Biochemist: The target is RNA 2',3'-cyclic phosphodiesterase from Archaea, and the binder is a 74-residue minibinder.
Target sequence: MRVFIAMDIKSNAIKDNIIKKQKDILANINAKPIKAEQLHFTLMFLGEISDAMLESIKEKLNEIKFKPINVKYKGVGAFPNTRSARIIWIGVDEESSKELKKIAKMIEDKLASLGFTTDKEFTPHITILRVKNKVNCNNIISDEEFGEEILDEIKVKKSELRPSGPVYSDLFTIHAS
Starting binder, our first template: MSEEIKELYEDLDEFLKESGEYGVDDEMQEFLKKAKSKAKSKEDLFNRILNLHNQRYGPFEGEDYDKFRALLKR

In silico complex, binder last:
Amino acid sequence: MRVFIAMDIKSNAIKDNIIKKQKDILANINAKPIKAEQLHFTLMFLGEISDAMLESIKEKLNEIKFKPINVKYKGVGAFPNTRSARIIWIGVDEESSKELKKIAKMIEDKLASLGFTTDKEFTPHITILRVKNKVNCNNIISDEEFGEEILDEIKVKKSELRPSGPVYSDLFTIHAS
Amino acid sequence: MSEEIKELYEDLDEFLKESGEYGVDDEMQEFLKKAKSKAKSKEDLFNRILNLHNQRYGPFEGEDYDKFRALLKR
């Protein structure tokens, strides 16, 4: 099964703000929106995982202790660039970025003994749209704020590719203490 | 590093830069180079680059995954 580790956006008000932003962008850009219930930060993508390896991952992740983090959602951007975007994303402020990177590092350190290593110094981001055609997205770049919330759950998720696109389901949750 | 791993990397790197005509950002390019240096086999390299792509840009859509995977079996 395809497995990744994530933190979900929880606030319905923030999700509503993101959905409104998606609709504004879709008025001028051909893209596929990410569903509100699938909005998340990817902390680590693990790839194809056996059931036995998933149990080992759960045991290691249960050793993690982390405190709830305050996340301020800020900024609209595109990867790899705004002239030829593949995805459109929402970012976080600098302090939130530092906290998310710390959690991602804790996860990498715990899973290193199982053979999972990566450089996870990517800027934390939430994909909100997948762009279908080469389109200039310069007019969507902003420092817009989408809200602030406390996140206190790390999720291990399954990713299944279906004709309608990827579908995610929760396999395991680690709660902040 | 084996010649097979090096050749596959060049094909995968070229695909990522050309398949969407989007290129890769500078940070992603650094991670791809690290994946190249760490890879122990063609399959290991393929999986490392696929995971980096999926984490940064999301999963491949449509026929792009099949085209990308076919590079491993050349």
Everything here is computed, not measured: a model predicts each complex and judges binding from the predicted interface. First candidate: Gln29Lys/Gly62Lys, on helices 2 and 4. Binding after both mutations: up, down or flat?

Structural biologist: Up, by a plain margin in the predictions, so both lysines enter the template. Neither old residue touches the target. Lys29 still doesn't, whereas Lys62 now lies against the target's Leu161 and Arg162. Its long chain probably supplies reach that glycine lacks, though not a charge match, since Arg162 is also positive. The whole pose shifts too, with binder Leu52 and Ala35 gaining contact with Asp119 while Tyr22 loses Arg86, so the gain can't be pinned on one lysine.

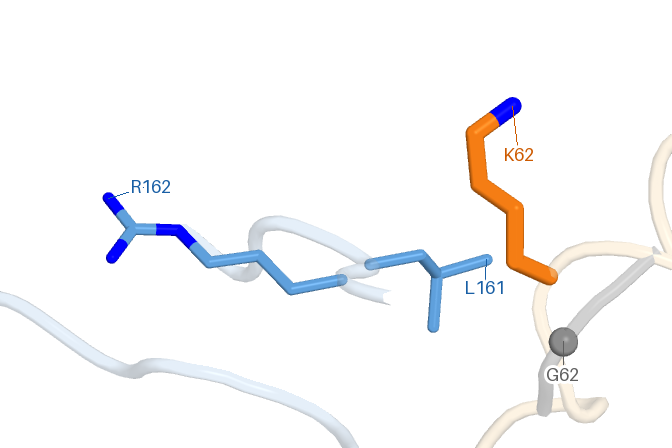
Close-up of Gly62Lys, with the old binder laid onto the new pose: old side chain gray, new one orange, and target residues Leu161 and Arg162 blue. These views use one predicted model apiece and draw its polar contacts as dashes; only those that persist from model to model count as bonds in the text.

Biochemist: Next, Gln55Arg on helix 3. Does it cost us anything in predicted binding to the target?

Structural biologist: Yes, a large predicted loss, and the template stays as it is. Gln55 uses its side chain to hydrogen-bond the backbone of the target's Thr42, and it also rests against Lys120. With Arg55 the model finds no pose it trusts, so there are no new contacts to read. A likely reason is charge: arginine brings a second positive group towards Lys120.

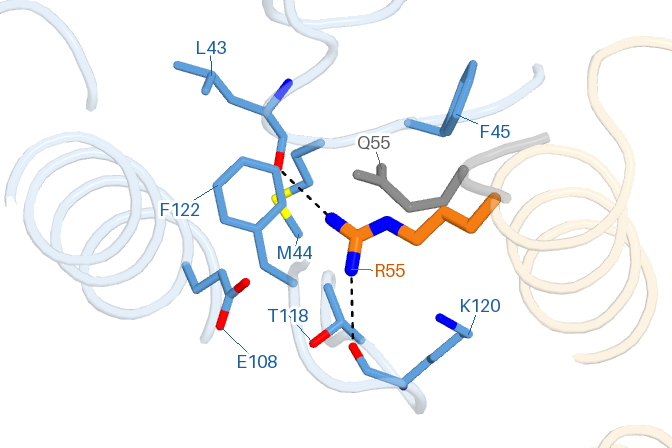
Close-up of Gln55Arg, with target residues Leu43, Met44, Phe45, Glu108, Thr118, Lys120 and Phe122.

Biochemist: My supervisor asked me to check Asn54Glu, one residue back on the same helix. Is that version predicted to be a better binder than the template?

Structural biologist: No, the two are predicted to be on par, and the template keeps Asn54. The asparagine sits against the target's Phe45. Glu54 keeps that contact and adds a salt bridge with Arg2, a sensible pairing of opposite charges. Even so, the new bridge brings no predicted gain. Perhaps it is offset by something the contacts don't show.

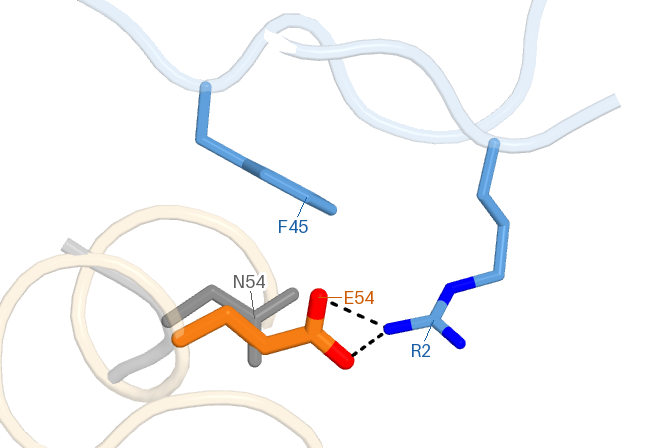
Close-up of Asn54Glu, with target residues Arg2 and Phe45.

Biochemist: Now three together: Glu21Ile and Val24Met in the loop before helix 2, and Arg48Ala on helix 3. Do they compromise recognition of the target?

Structural biologist: Yes, predicted recognition is plainly poorer, and none is kept. Glu21 pairs with the target's Lys134 and touches Pro80; Ile21 manages only a faint contact with Arg86. Arg48 forms a salt bridge with Asp119, and Ala48 reaches nothing. Val24 had little contact to lose, and Met24 has none. The likeliest reason is the loss of two charge pairs, but the three mutations aren't separated.

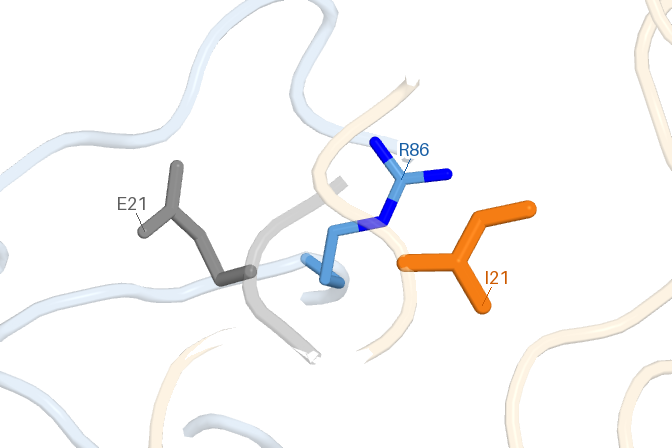
Close-up of Glu21Ile, with the old binder laid onto the new pose and target residue Arg86.

Biochemist: Back to position 55 with the opposite charge: Gln55Asp. Predicted binding: up, down or flat?

Structural biologist: Up, and by a large predicted margin, so Asp55 joins the template. The glutamine's hydrogen bond to Thr42 goes, but Asp55 forms a salt bridge with the target's Lys120 and touches Phe45. Nearby, the binder's Lys38 now pairs with Asp119 and its side chain hydrogen-bonds the backbone of Thr118. This is a single mutation, so the gain belongs to it. An acid facing Lys120 is the natural explanation, and it fits the failure of arginine here.

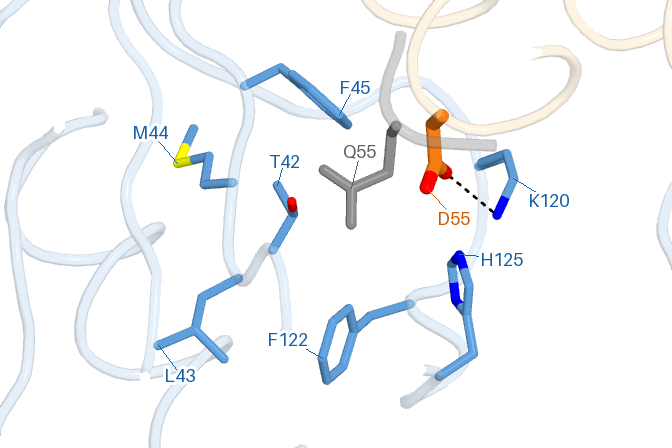
Close-up of Gln55Asp, with target residues Thr42, Leu43, Met44, Phe45, Lys120, Phe122 and His125.

Biochemist: Phe31His on helix 2, Asn54Phe on helix 3 and Tyr65Arg on helix 4, all at once. Does the trio cost us anything in predicted binding?

Structural biologist: Yes, a great deal is lost in the prediction, and the template is unchanged. In it, Phe31 lies on the target's Lys120, Asn54 on Phe45, and Tyr65 touches Arg2 and Leu161 while hydrogen-bonding Glu48. The new complex has no reliable pose, so we can't see which contact fails. One suspicion is Arg65, which would put a positive charge near Arg2, but the trio can't be untangled.

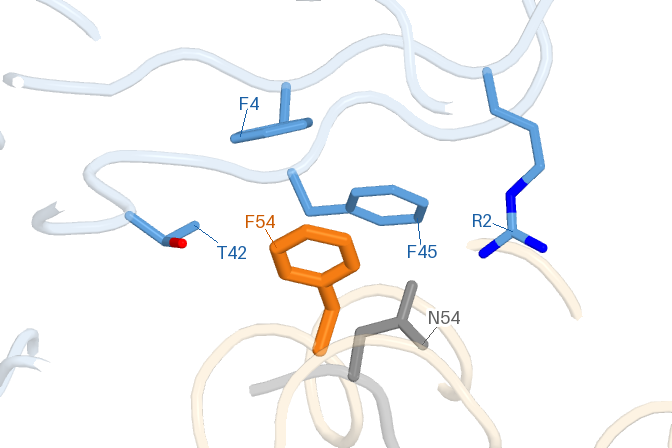
Close-up of Asn54Phe, with target residues Arg2, Phe4, Thr42 and Phe45.

Biochemist: Another request from my supervisor: Tyr22Gln in the loop before helix 2, Asn51Tyr on helix 3 and Phe60Thr in the loop before helix 4. Is this predicted to be the better binder?

Structural biologist: No, it's predicted to be a far poorer one, and the template stands. Tyr22 covers the target's Arg86, Asn133 and Lys134, and its side chain hydrogen-bonds the backbone of Lys132 and Lys134; Gln22 keeps only a trace of contact with Lys134. Asn51's side chain hydrogen-bonds the backbone of Phe45 and Gly47. Tyr51 loses those bonds, although it touches Phe45 and Thr118. Position 60 makes slight contact either way. Losing polar bonds at 22 and 51 probably hurts, in shares we can't assign.

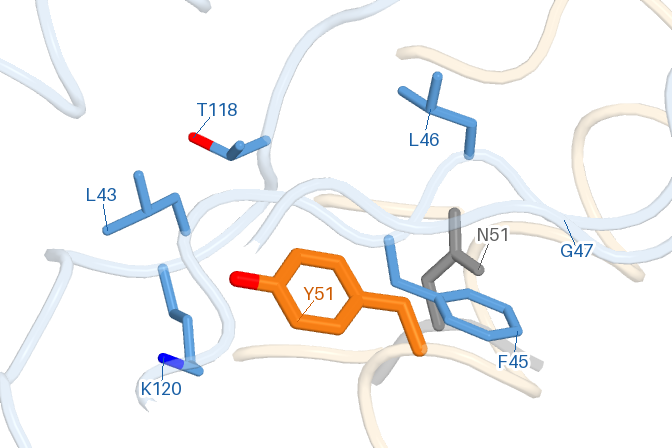
Close-up of Asn51Tyr, with target residues Leu43, Phe45, Leu46, Gly47, Thr118 and Lys120.

Biochemist: Two on helix 3: Asn54Met/Tyr57Phe. Do they compromise predicted recognition?

Structural biologist: Yes, severely, according to the model, so neither is adopted. Yet the direct contacts look the same: Met54 still rests on the target's Phe45, and Phe57 still covers Pro80 and Arg86, as Tyr57 does. What goes is further off, where binder Asp25 leaves Pro80, and Ala35 and Leu52 leave Asp119. Those contacts don't account for so large a drop, and the pair doesn't say which mutation matters.

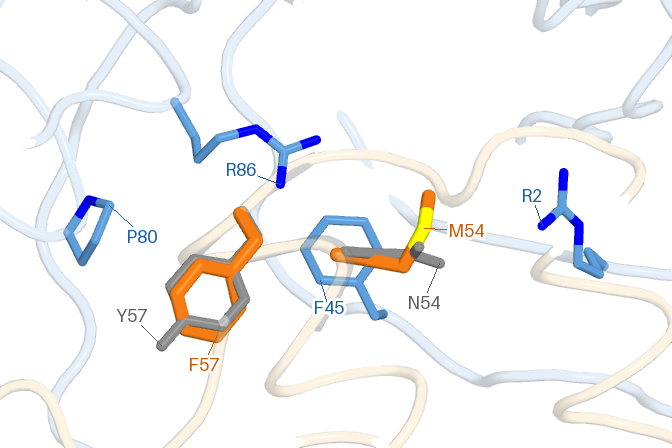
Close-up of Tyr57Phe and Asn54Met, with target residues Arg2, Phe45, Pro80 and Arg86.

Biochemist: Phe31Ile on helix 2 with Asp55Gln on helix 3, which puts the original glutamine back. Up, down or flat?

Structural biologist: Down, with a large predicted loss; Phe31 and Asp55 stay. Ile31 still covers the target's Lys120 and adds Asp119. Gln55, however, has no salt bridge with Lys120 and only grazes Met44, Phe45 and His125. Removing the acid is the likelier cause, given how much Gln55Asp gained, but Phe31Ile may contribute.

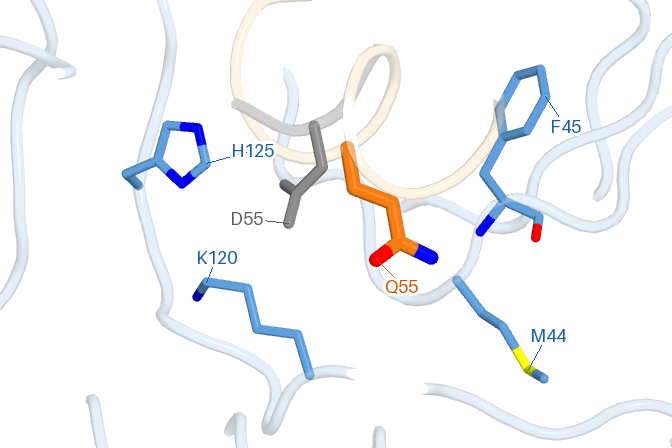
Close-up of Asp55Gln, with target residues Met44, Phe45, Lys120 and His125.

Biochemist: Asn47Lys, near the start of helix 3, with Asn54Met again. Does the pair cost us predicted binding?

Structural biologist: Yes, heavily, and the template doesn't change. Asn47 sits on the target's Gly47, and its side chain hydrogen-bonds the backbone of Glu48. The mutant gives no trustworthy pose, so Lys47's own contacts are unknown. Lysine is longer and charged, and may not fit where the compact asparagine does. Asn54Met has now been in two heavily losing candidates, but never alone.

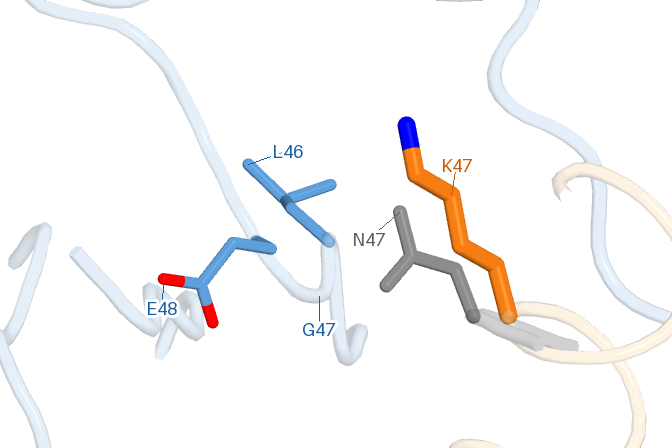
Close-up of Asn47Lys, with target residues Leu46, Gly47 and Glu48.

Biochemist: My supervisor would also like a check on Lys38Ser on helix 2 with Leu50Trp on helix 3. Is that version predicted to beat the template?

Structural biologist: No, it's predicted to be much the poorer binder, and it is dropped. Lys38 bridges to the target's Asp119 and its side chain hydrogen-bonds the backbone of Thr118. Serine is short and uncharged, so it can't form that salt bridge. Leu50 has only slight contact with Gly47 and Glu48, and tryptophan is far bulkier. The model can't place the mutant confidently, so either change could be to blame.

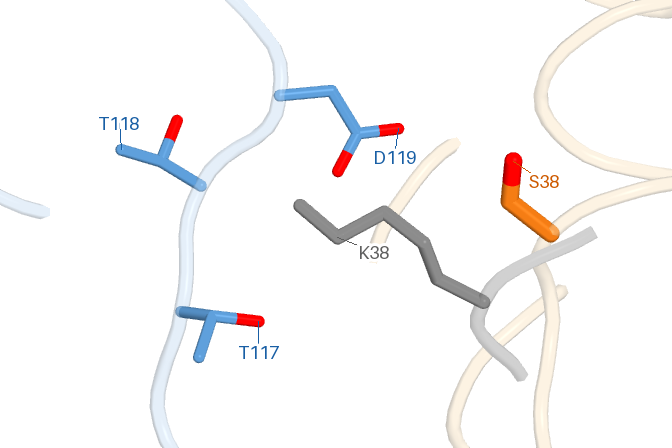
Close-up of Lys38Ser, with target residues Thr117, Thr118 and Asp119.

Biochemist: Tyr22His in the loop, Phe31Tyr on helix 2 and Arg69Phe on helix 4. Is predicted recognition compromised?

Structural biologist: No, it plainly improves in the prediction, and all three enter the template. His22 still covers the target's Arg86, Asn133 and Lys134 and still hydrogen-bonds the backbone of Lys132. It gives up the bond to Lys134's backbone and gains one to Ser84. Tyr31 stays on Lys120. Phe69 loses Arg69's salt bridge with Glu48 but still touches that residue. Histidine probably suits position 22 because it is both aromatic and polar, though the gain belongs to the trio.

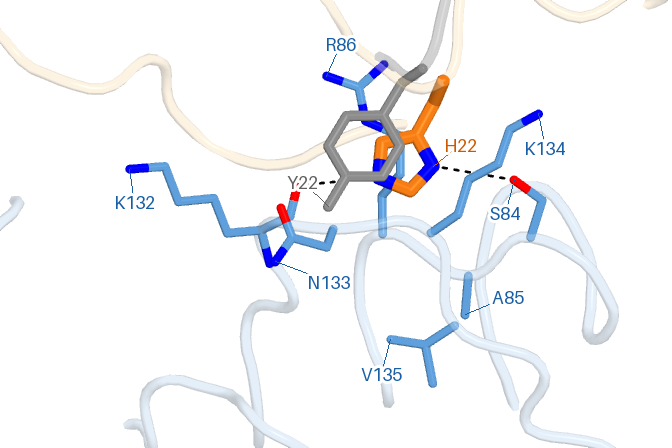
Close-up of Tyr22His, with target residues Ser84, Ala85, Arg86, Lys132, Asn133, Lys134 and Val135.

Biochemist: Asn54Glu returns, now with Phe60Leu in the loop before helix 4. Up, down or flat?

Structural biologist: Down, by a large predicted margin, so Asn54 and Phe60 remain. Glu54 again bridges to the target's Arg2 and keeps Phe45, while Leu60 grazes Leu161 just as Phe60 does. The contacts don't explain the loss. Asn54Glu alone was neutral, but in an earlier template that still had Gln55, so either Phe60Leu or the changed surroundings could be responsible.

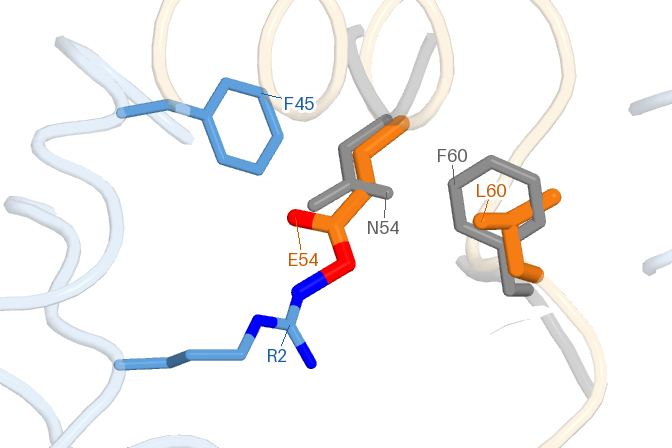
Close-up of Asn54Glu and Phe60Leu, with target residues Arg2 and Phe45.

Biochemist: Asn54Glu once more, with Arg56Leu on helix 3 and Leu72Ile on helix 4. Any cost in predicted binding?

Structural biologist: Yes, a large one, and the template holds. Glu54 makes the same bridge to the target's Arg2. Leu56 even touches more than Arg56 did, adding Phe79 and Lys120 to Pro80. Position 72 doesn't reach the target in either version. The one listed loss is Leu52's contact with Lys120, which seems too little to explain the result. Extra contacts evidently don't guarantee a better prediction.

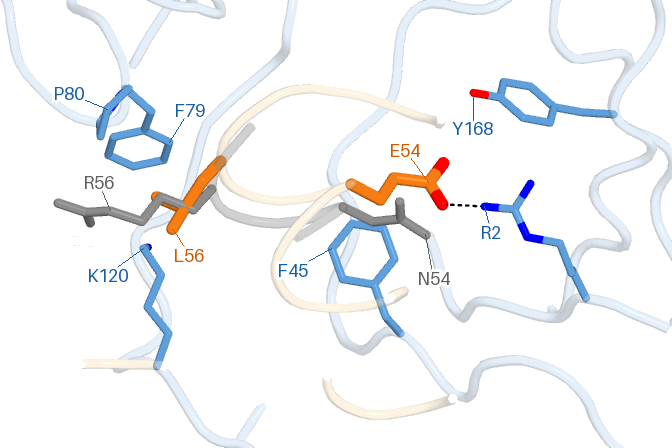
Close-up of Arg56Leu and Asn54Glu, with target residues Arg2, Phe45, Phe79, Pro80, Lys120 and Tyr168.

Biochemist: For my supervisor again: Asp25Ser in the loop, Ala35Ile on helix 2 and Tyr57Met on helix 3. Is this predicted to be a better binder?

Structural biologist: No, a far poorer one by prediction, and nothing is carried over. Asp25 touches the target's Pro80, Ala35 grazes Asp119, and Tyr57 covers Pro80 and Arg86. The mutant has no dependable pose. Methionine lacks the flat aromatic ring that tyrosine offers to proline and arginine, which may matter, but the three changes can't be told apart.

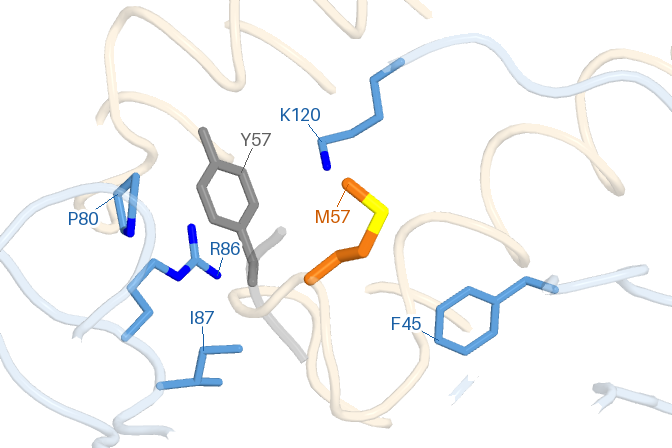
Close-up of Tyr57Met laid onto the earlier design's pose, with target residues Phe45, Pro80, Arg86, Ile87 and Lys120.

Biochemist: A single mutation on helix 4, Asp64Asn. Does it compromise predicted recognition?

Structural biologist: Yes, badly, in the model's view, so Asp64 stays. Neither residue touches the target, so the effect must be indirect. Elsewhere, His22 loses the target's Lys134, Leu52 loses Asp119, and Arg56 moves from Pro80 to Phe79. The mutation removes a negative charge, but the contacts don't show why that matters so much.

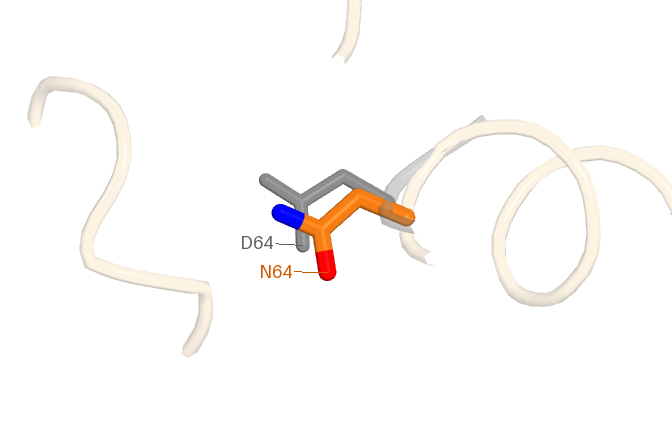
Close-up of Asp64Asn, with no target residue close enough to be drawn.

Biochemist: Lys38Arg on helix 2 with Leu50Ser on helix 3. Up, down or flat?

Structural biologist: Flat; the prediction puts it level with the template, which is kept. Arg38 preserves the salt bridge with the target's Asp119 and the side-chain bond to Thr118's backbone, and adds a hydrogen bond to Thr117. Ser50 loses Leu50's contact with Arg2, and Arg48 no longer touches Asp119. Keeping the positive charge at 38 probably helps it hold level, though a gain and a loss may be cancelling.

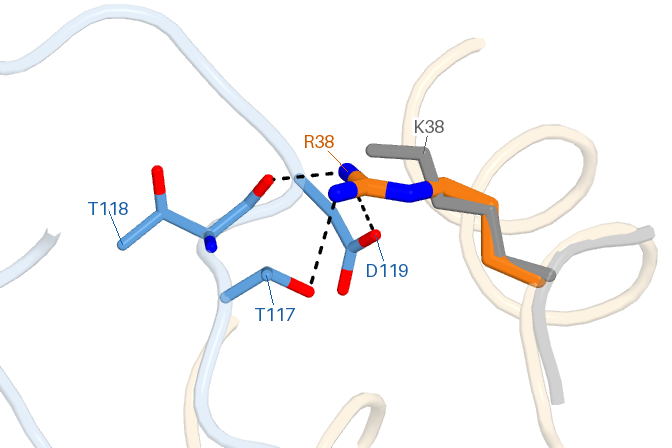
Close-up of Lys38Arg, with target residues Thr117, Thr118 and Asp119.

Biochemist: Leu50Ser again, this time with Leu32Ser on helix 2. Does that cost us predicted binding?

Structural biologist: Yes, a large amount, and the template remains. Ser50 only grazes the target's Arg2. Position 32 has no target contact before or after, but His22 loses Arg86 and Lys134. Since Leu50Ser was tolerated beside Lys38Arg, suspicion falls on Leu32Ser, perhaps because a polar serine replaces a greasy residue that supports the binder's own fold. That is a guess, as neither serine was tried alone.

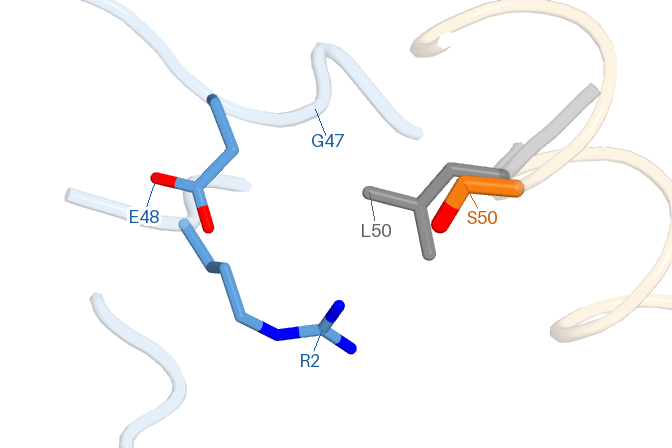
Close-up of Leu50Ser, with target residues Arg2, Gly47 and Glu48.

Biochemist: So which design finishes best?

Structural biologist: The template carrying Gln29Lys, Gly62Lys, Gln55Asp, Tyr22His, Phe31Tyr and Arg69Phe. It is predicted to bind far better than the start, with a confidently modelled interface.
Final binder: MSEEIKELYEDLDEFLKESGEHGVDDEMKEYLKKAKSKAKSKEDLFNRILNLHNDRYGPFEKEDYDKFFALLKR

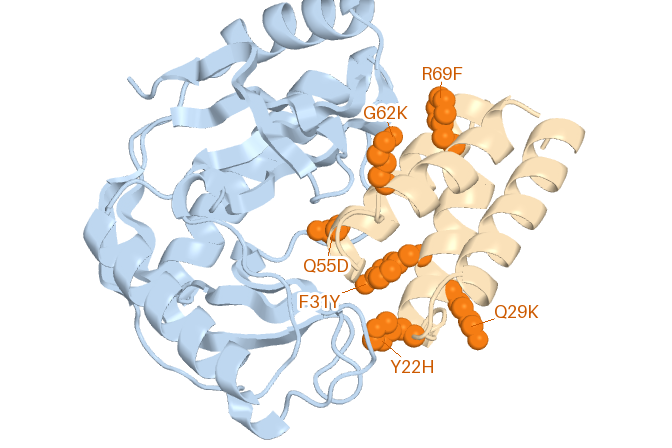
The whole final complex, target pale blue and binder pale orange, with the side chains that differ from the start as orange spheres.

Biochemist: What, then, does this target want from a binder?

Structural biologist: Above all, the predictions favor an acid at position 55, facing the target's Lys120. Aspartate beats glutamine there, and arginine fails. They also favor positive charge opposite Asp119: Arg48, and lysine or arginine at 38.

Along helix 3, Asn47 and Asn51 use their side chains to hydrogen-bond the target's backbone around Phe45 to Glu48, and the bulkier replacements tried appear only in losing combinations. Asn54 is best left alone: glutamate is neutral at most, and methionine and phenylalanine appear only in losing groups.

At the other edge, position 22 favors an aromatic side chain that can also hydrogen-bond, near Arg86 and Lys132 to Lys134. Tyr57, over Pro80 and Arg86, is worth keeping, as is Tyr65, beside Arg2, Glu48 and Leu161, though their replacements were never tested alone. Lys62 and Phe69 came in with winning groups, so their own shares are unknown.

What to avoid is positive charge near Lys120, loss of the pairings with Asp119, and the assumption that residues without target contact are free to change. Asp64 is the clearest warning there, and Leu32 may be another.